Engineer: The target is a recombinase family protein from Dermacoccus, possibly a single domain of it: MARPQVTTYGYARVSTDKQRASLDTQREALVSRGIEARHVYADVCSGAKKSRPEFDALVRAVDDGDVIVCSKIDRLGRTMFETMETVLDLAQRGVVVETDDMGVLDPHSAAGEAQINLMLAFAQFERRRLIERTNEGVARARAQGKKLGRPTKVTPSLRSAMIAAHESGMSISEIARLHGMSRDTVRRALSGSRPTP

The starting design is an 85-residue minibinder: SLSKEQKEGIEDFKKRIKEYEGNEEDKKEAEKALDELLEKGKKITEKEAIEILEKVNKFLKDVEKTGEARDLLAFLFFMLIKLVQ

Backbone model:
């Protein structure tokens, strides 16, 4: 049998257990909008605990045409770039995202297509720039390596590219492979300031 | 046309851009892009929004206060998203 209907889900999130009353308020607001209580997912995300098991379950449950409702777009990620990547992933799967602060992103509408294109362009620009900086650095290092030895330091430009790639969702292992570096080198580059030569 | 709050937000963004140290040519292009946004307002096309974001990002990506610059870029991105709908 074909799946005949669209399901509307709610998502709520607070950053500490002390905000549990706020979570209950968010849940009640979603239910008052007509969302079934069983379709409301909620997470408490403390500072050290970064998992979002209810969000992960929600993402697995949604299908083309389904709707996710939350009060603010920043509930969908811990950084604005993670939020952008999440919204893009949902949109590419045909999921409608509705928030009070950003309105409705409907991937089946002309406005939604324009918004998705803007997200795609930015993500591709950052990913392409990371690749271009890596290729230029590797090419320079190989040419110089035949004469001068191996470069040993992450430049400010390369560090910026690694940060952008990591924020776009690229794993440390992927960044390390892309740059021909150890994971420890990438991890250190992402974690602190380093002097540049 | 842009709301009062939207115009004030863009003007504040321009002031913040001027305060950063970075590539001066890229800064000028970013400021010019923000002036274009103020002029066109809701008439901005998808292509123009992408160009504005790219020009501002080109300046901000190498600024030393990367956390603050990222927040500014995210602010611009979400403002542009609201305008193209």
């Amino acid at each position: 049998m074909a799946r005949p209907q669209v399901t509307t889900y709610g998502y709520a999130r607070v950053s500490t257990d002390k905000q549990r009353a706020s979570l209950d308020t968010q849940r009640e607001a979603l239910v008052s909008r007509g969302i079934e209580a069983r379709h409301v997912y909620a997470d408490v995300c403390s500072g050290a605990k970064k998992s979002r098991p209810e969000f992960d379950a929600l993402v697995r449950a949604v299908d083309d045409g389904d709707v996710i409702v939350c009060s603010k777009i920043d509930r969908l990620g811990r950084t604005m770039f993670e939020t952008m990547e999440t919204v893009l992933d949902l949109a590419q799967r045909g999921v409608v995202v509705e928030t009070d602060d950003m309105g409705v992103l409907d991937p089946h509408s002309a406005a939604g297509e324009a918004q998705i294109n803007l997200m795609l362009a930015f993500a591709q620009f950052e990913r392409r720039r990371l690749i271009e900086r890596t290729n230029e650095g590797v090419a320079r290092a190989r040419a110089q390596g035949k004469k001068l030895g191996r470069p040993t330091k992450v430049t400010p430009s390369l560090r910026s590219a690694m940060i952008a790639a990591h924020e776009s969702g690229m794993s440390i292992s992927e960044i390390a492979r892309l740059h021909g570096m150890s994971r420890d080198t990438v991890r250190r580059a992402l974690s602190g300031s380093r002097p540049t030569p | 046309s842009l709301s009062k709050e939207q115009k004030e937000g863009i003007e504040d963004f321009k002031k913040r851009i001027k305060e950063y140290e970075g590539n001066e040519e890229d800064k000028k292009e970013a400021e010019k892009a923000l002036d274009e946004l103020l002029e066109k307002g809701k008439k901005i096309t998808e292509k123009e929004a992408i160009e504005i974001l790219e020009k501002v990002n080109k300046f901000l990506k190498d600024v030393e206060k990367t956390g603050e610059a990222r927040d500014l870029l995210a602010f611009l991105f979400f403002m542009l998203i609201k305008l193209v709908q």

How does it sit?

Analyst: All structures and effects on binding here are a model's predictions, presumably reasonable guesses, but not measurements. The binder lays helices 3 and 4 across a largely hydrophobic, helical surface. From helix 3, Glu46 hydrogen-bonds to target Asn117, while Ile50 and Leu53 cover target Leu118, Ala121 and Phe122. From helix 4, Phe77, Phe78 and Ile81 meet a patch that includes target Met80, Met84, Met102 and Met119.

Engineer: What does Lys61 to Tyr do in the binder's helix 3?

Analyst: The prediction is about level, so the parent, meaning the best design so far, stays. Lysine sits near the similarly charged target Arg129, whereas tyrosine rests against both that residue and target Arg133. Removing the apparent repulsion brings no clear benefit here.

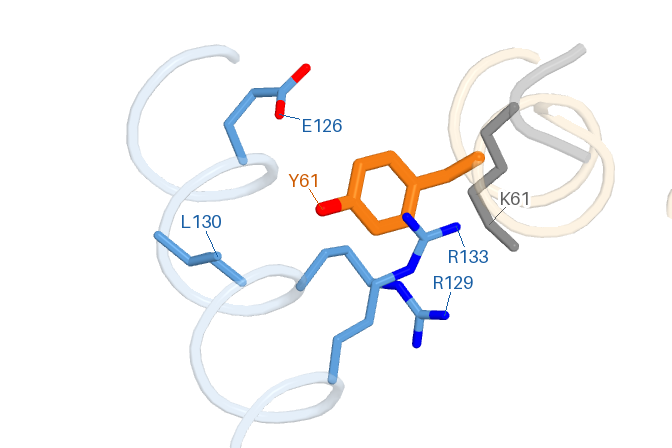
Lys61 to Tyr, with the old side chain gray, the new one orange, and target residues, including Arg129 and Arg133, blue. Dashes in these pictures mark polar contacts in a single prediction; a bond that most other predictions lack is treated as absent in the text.

Engineer: And Ile50 to Ala, on the same helix?

Analyst: It ties by the score and is not kept. Isoleucine contacts target Leu118 and Ala121, while alanine only grazes Leu118. New contacts elsewhere may compensate: binder Asn57 meets target Phe125, and binder Arg70 meets target Glu126.

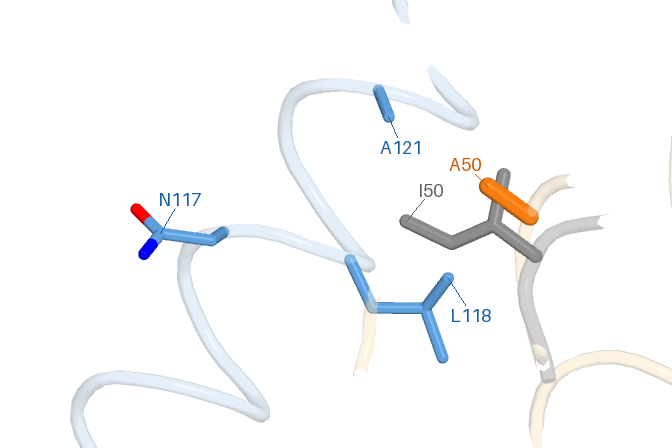
Ile50 to Ala beside target Asn117, Leu118 and Ala121.

Engineer: What about Lys61 to Ser together with Gln85 to Trp?

Analyst: That design comes out behind in the prediction. In the parent, Lys61 lies near target Arg129 and the terminal Gln85 brushes target Ala111. The new complex cannot be modelled reliably, so contacts offer no explanation, and neither mutation can be singled out.

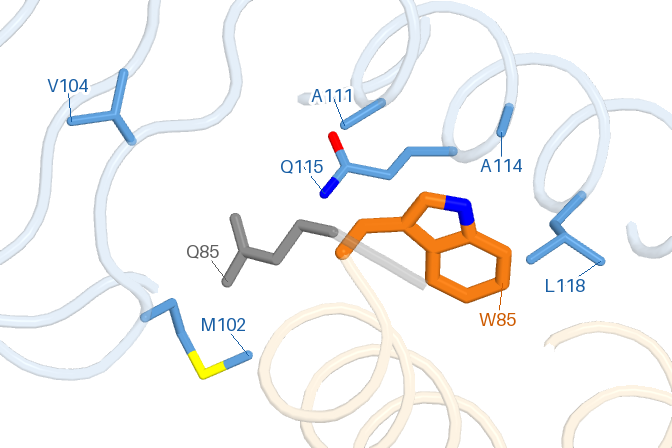
Gln85 to Trp with target Met102, Ala111 and Gln115.

Engineer: How does Arg70 to Asn fare, in helix 4?

Analyst: It is computed to be neutral, and the parent stands. Arginine leans on target Phe81, while asparagine instead hydrogen-bonds to target Arg129 and Arg133. Other contacts appear too, including binder Leu53 with target Leu118, but the exchange seems to be an even one.

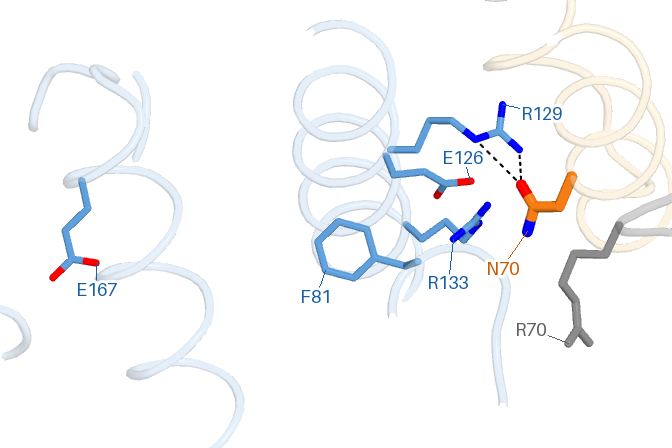
Arg70 to Asn with target Phe81, Arg129 and Arg133.

Engineer: And Leu53 to Val, in helix 3?

Analyst: This is inferior by the score. Leucine reaches target Phe122. Valine is shorter and less suited to a helix, either of which could matter, but the binder's placement becomes too uncertain to tell.

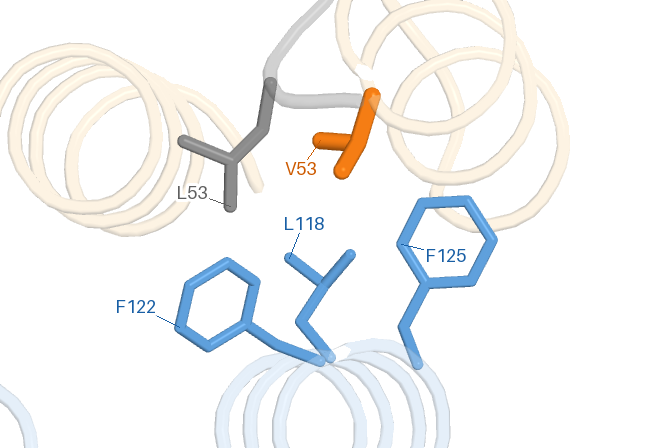
Leu53 to Val with target Leu118, Phe122 and Phe125.

Engineer: What happens with Asn57 to His, one turn along?

Analyst: The modelled interface improves greatly, and this design becomes the parent. Asparagine hardly reaches target Glu126. Histidine hydrogen-bonds to it and also nestles against target Phe122, Phe125 and Arg129. A flat ring with polar nitrogens plausibly suits this border between aromatic and charged residues. Binder Lys61 also gains a salt bridge to target Glu132, although binder Leu73 leaves target Phe122.

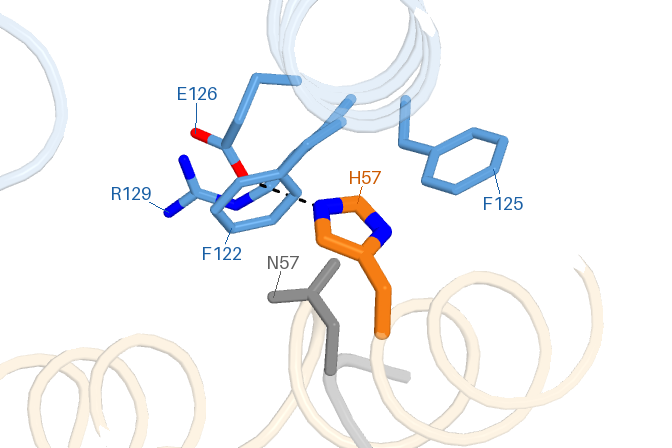
Asn57 to His among target Phe122, Phe125, Glu126 and Arg129.

Engineer: What does Glu54 to Lys do on that helix?

Analyst: The prediction hardly moves, so Glu54 stays. Reversing the charge removes a salt bridge to target Arg128, yet lysine still lies against target Phe125. That bridge appears to contribute little.

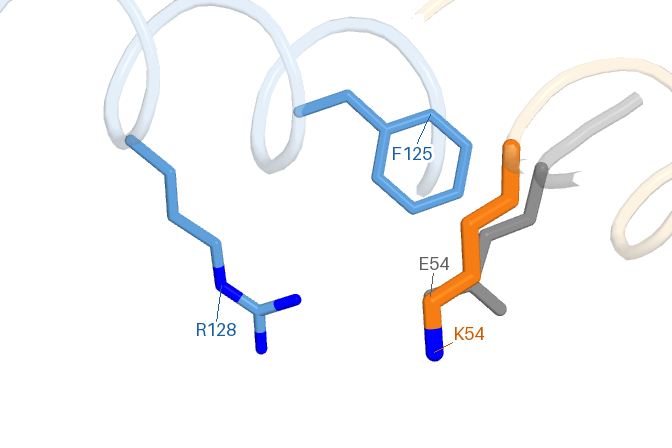
Glu54 to Lys beside target Phe125 and Arg128.

Engineer: And Ile50 to Phe?

Analyst: It is computed to be strongly unfavorable. Isoleucine fits against target Leu118 and Ala121, but phenylalanine yields no trustworthy arrangement. Since alanine is tolerated in the starting design, excess bulk is a reasonable suspicion.

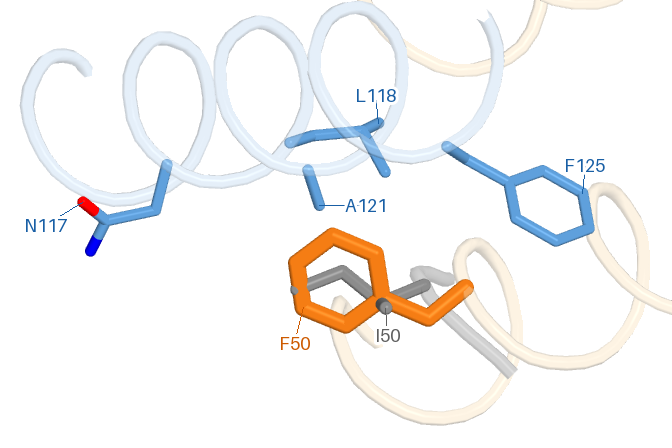
Ile50 to Phe with target Leu118, Ala121 and Phe125.

Engineer: How about Glu46 to Gln plus Leu53 to Gln?

Analyst: The modelled interface deteriorates sharply. Gln46 still touches target Asn117 but loses the hydrogen bond, along with its contact to target Ala114. Gln53 keeps target Phe122 and Phe125 but loses Leu118, and binder Lys61 loses its salt bridge. Burying a polar amide among hydrophobic residues is probably costly, though this design cannot separate the two mutations.

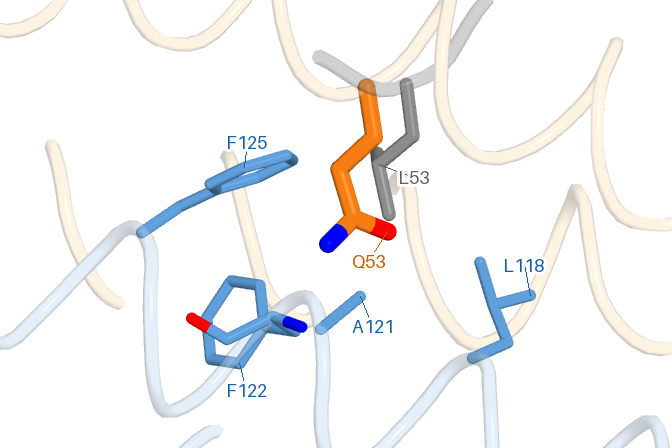
Leu53 to Gln with target Leu118, Phe122 and Phe125.

Engineer: What of Lys61 to Arg, with Ile81 to Leu in helix 4?

Analyst: The pair comes out ahead in the prediction, and both are carried forward. Arg61 retains the contact with target Arg129 and the bridge to Glu132, dropping a backbone hydrogen bond to Arg133. Leu81 holds target Met102, Gln115 and Leu118 but releases Met119. Elsewhere, binder Glu64 pairs with target Arg129, and binder Leu73 returns to target Phe122. These adjustments may underlie the gain, which cannot be assigned to either mutation alone.

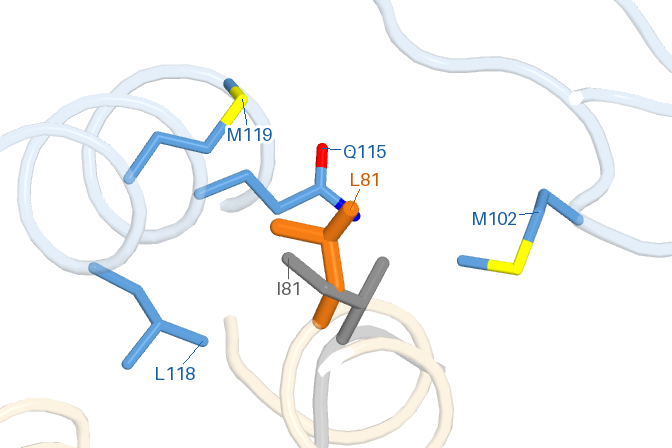
Ile81 to Leu with target Met102, Gln115, Leu118 and Met119.

Engineer: And Lys65 to Met, in the loop between those helices?

Analyst: It is level by the score and is left out. Lysine skims target Arg133, whereas methionine settles against target Arg129. That arginine loses its bridge with binder Glu64, perhaps cancelling any benefit.

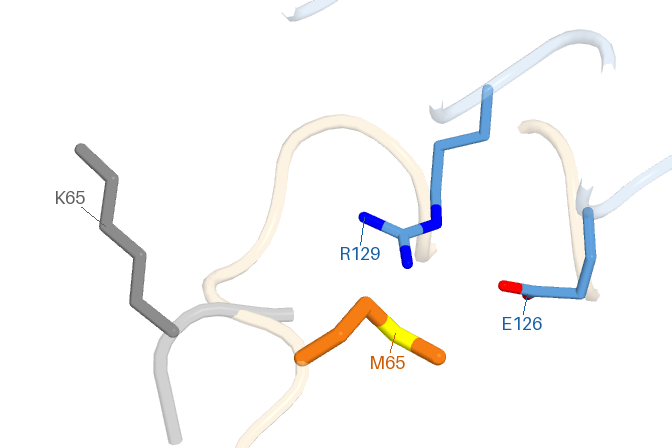
Lys65 to Met near target Glu126 and Arg129, with the old binder overlaid on the new pose.

Engineer: What does Val84 to Ala do, at the end of helix 4?

Analyst: The mutation is computed to be unfavorable. Valine touches target Ala114 and Gln115, and alanine keeps only Gln115, suggesting it is too small for this spot. Farther away, binder His57 and Leu73 both lose target Phe122.

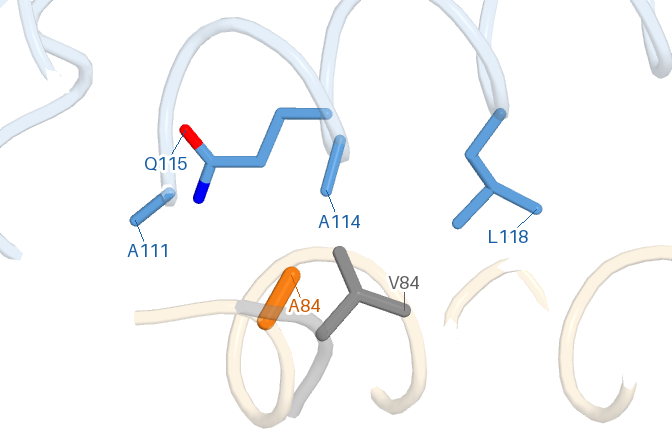
Val84 to Ala beside target Ala114, Gln115 and Leu118.

Engineer: And Glu46 to Pro?

Analyst: The predicted result is essentially unchanged, so the parent remains. Proline keeps target Ala114 but gives up the hydrogen bond to target Asn117, which binder Ile50 now touches. That bond seems dispensable here.

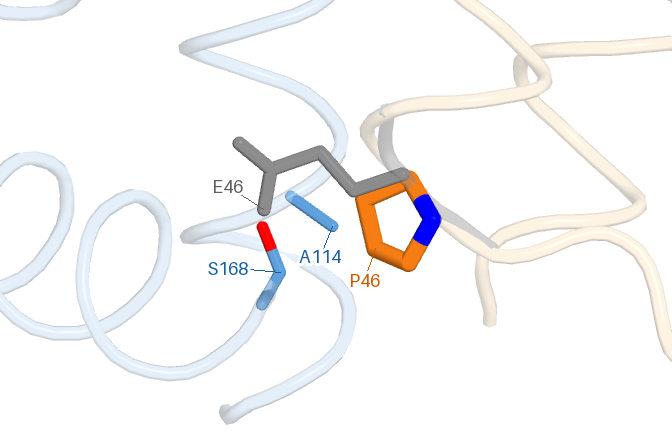
Glu46 to Pro with target Ala114 and Ser168, the old binder overlaid on the new pose.

Engineer: How does Leu73 to Tyr fare, in helix 4?

Analyst: By the score, it is inferior to the parent. Leucine spans target Met80 and Phe122, while tyrosine keeps only Phe122. Binder His57 also loses its contact with target Phe122 and its hydrogen bond to target Glu126, so the larger ring may disturb its neighbor.

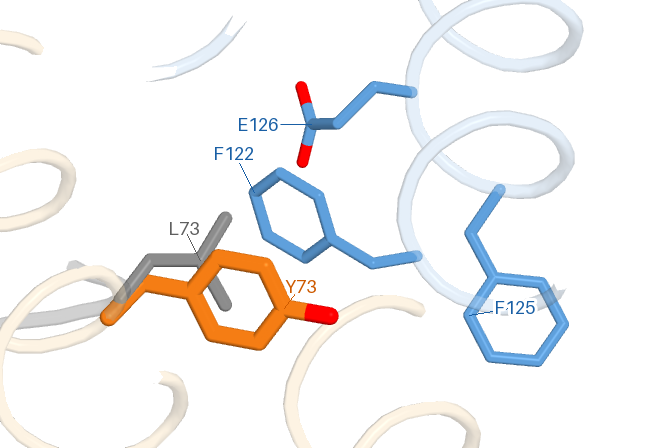
Leu73 to Tyr near target Phe122, Phe125 and Glu126.

Engineer: What about Val84 to Leu?

Analyst: This design is superior by the score and becomes the parent. Leucine preserves valine's contacts with target Ala114 and Gln115 and extends to Leu118, which binder Phe77 now meets too. Binder Glu54 also regains its bridge to target Arg128. The progression from alanine through valine to leucine suggests that hydrophobic reach helps here.

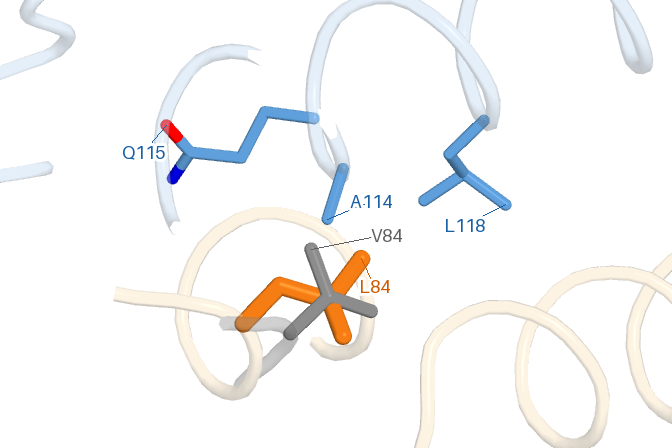
Val84 to Leu beside target Ala114, Gln115 and Leu118.

Engineer: Which design is best overall?

Analyst: The one carrying Asn57 to His, Lys61 to Arg, Ile81 to Leu and Val84 to Leu. It comes out far ahead of the start in the prediction, with a confidently modelled interface. Its sequence is: SLSKEQKEGIEDFKKRIKEYEGNEEDKKEAEKALDELLEKGKKITEKEAIEILEKVHKFLRDVEKTGEARDLLAFLFFMLLKLLQ

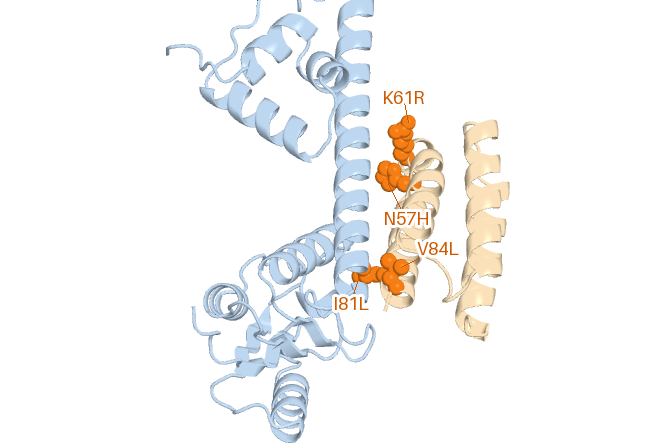
The whole final complex, with the target pale blue, the binder pale orange, and side chains that differ from the start as orange spheres.

Engineer: So what does this target want from a binder?

Analyst: The predictions favor a fitted hydrophobic core with polar partners at its edge. On helix 3, that means Leu53 against target Leu118, Phe122 and Phe125, and His57 combining ring contacts with a hydrogen bond to target Glu126. On helix 4, aromatic Phe77 and Phe78 cover the target's methionines, while Leu81 and Leu84 gather around target Gln115 and Leu118. Binder Arg61 supplies a positive charge for target Glu132, though its advantage is seen only together with Leu81.

They disfavor aromatic bulk at binder positions 50 and 73, shorter side chains at 53 and 84, and probably a polar residue at 53. Single mutations at 46, 54, 65 and 70 change little, so an added contact or salt bridge does not by itself promise tighter predicted binding.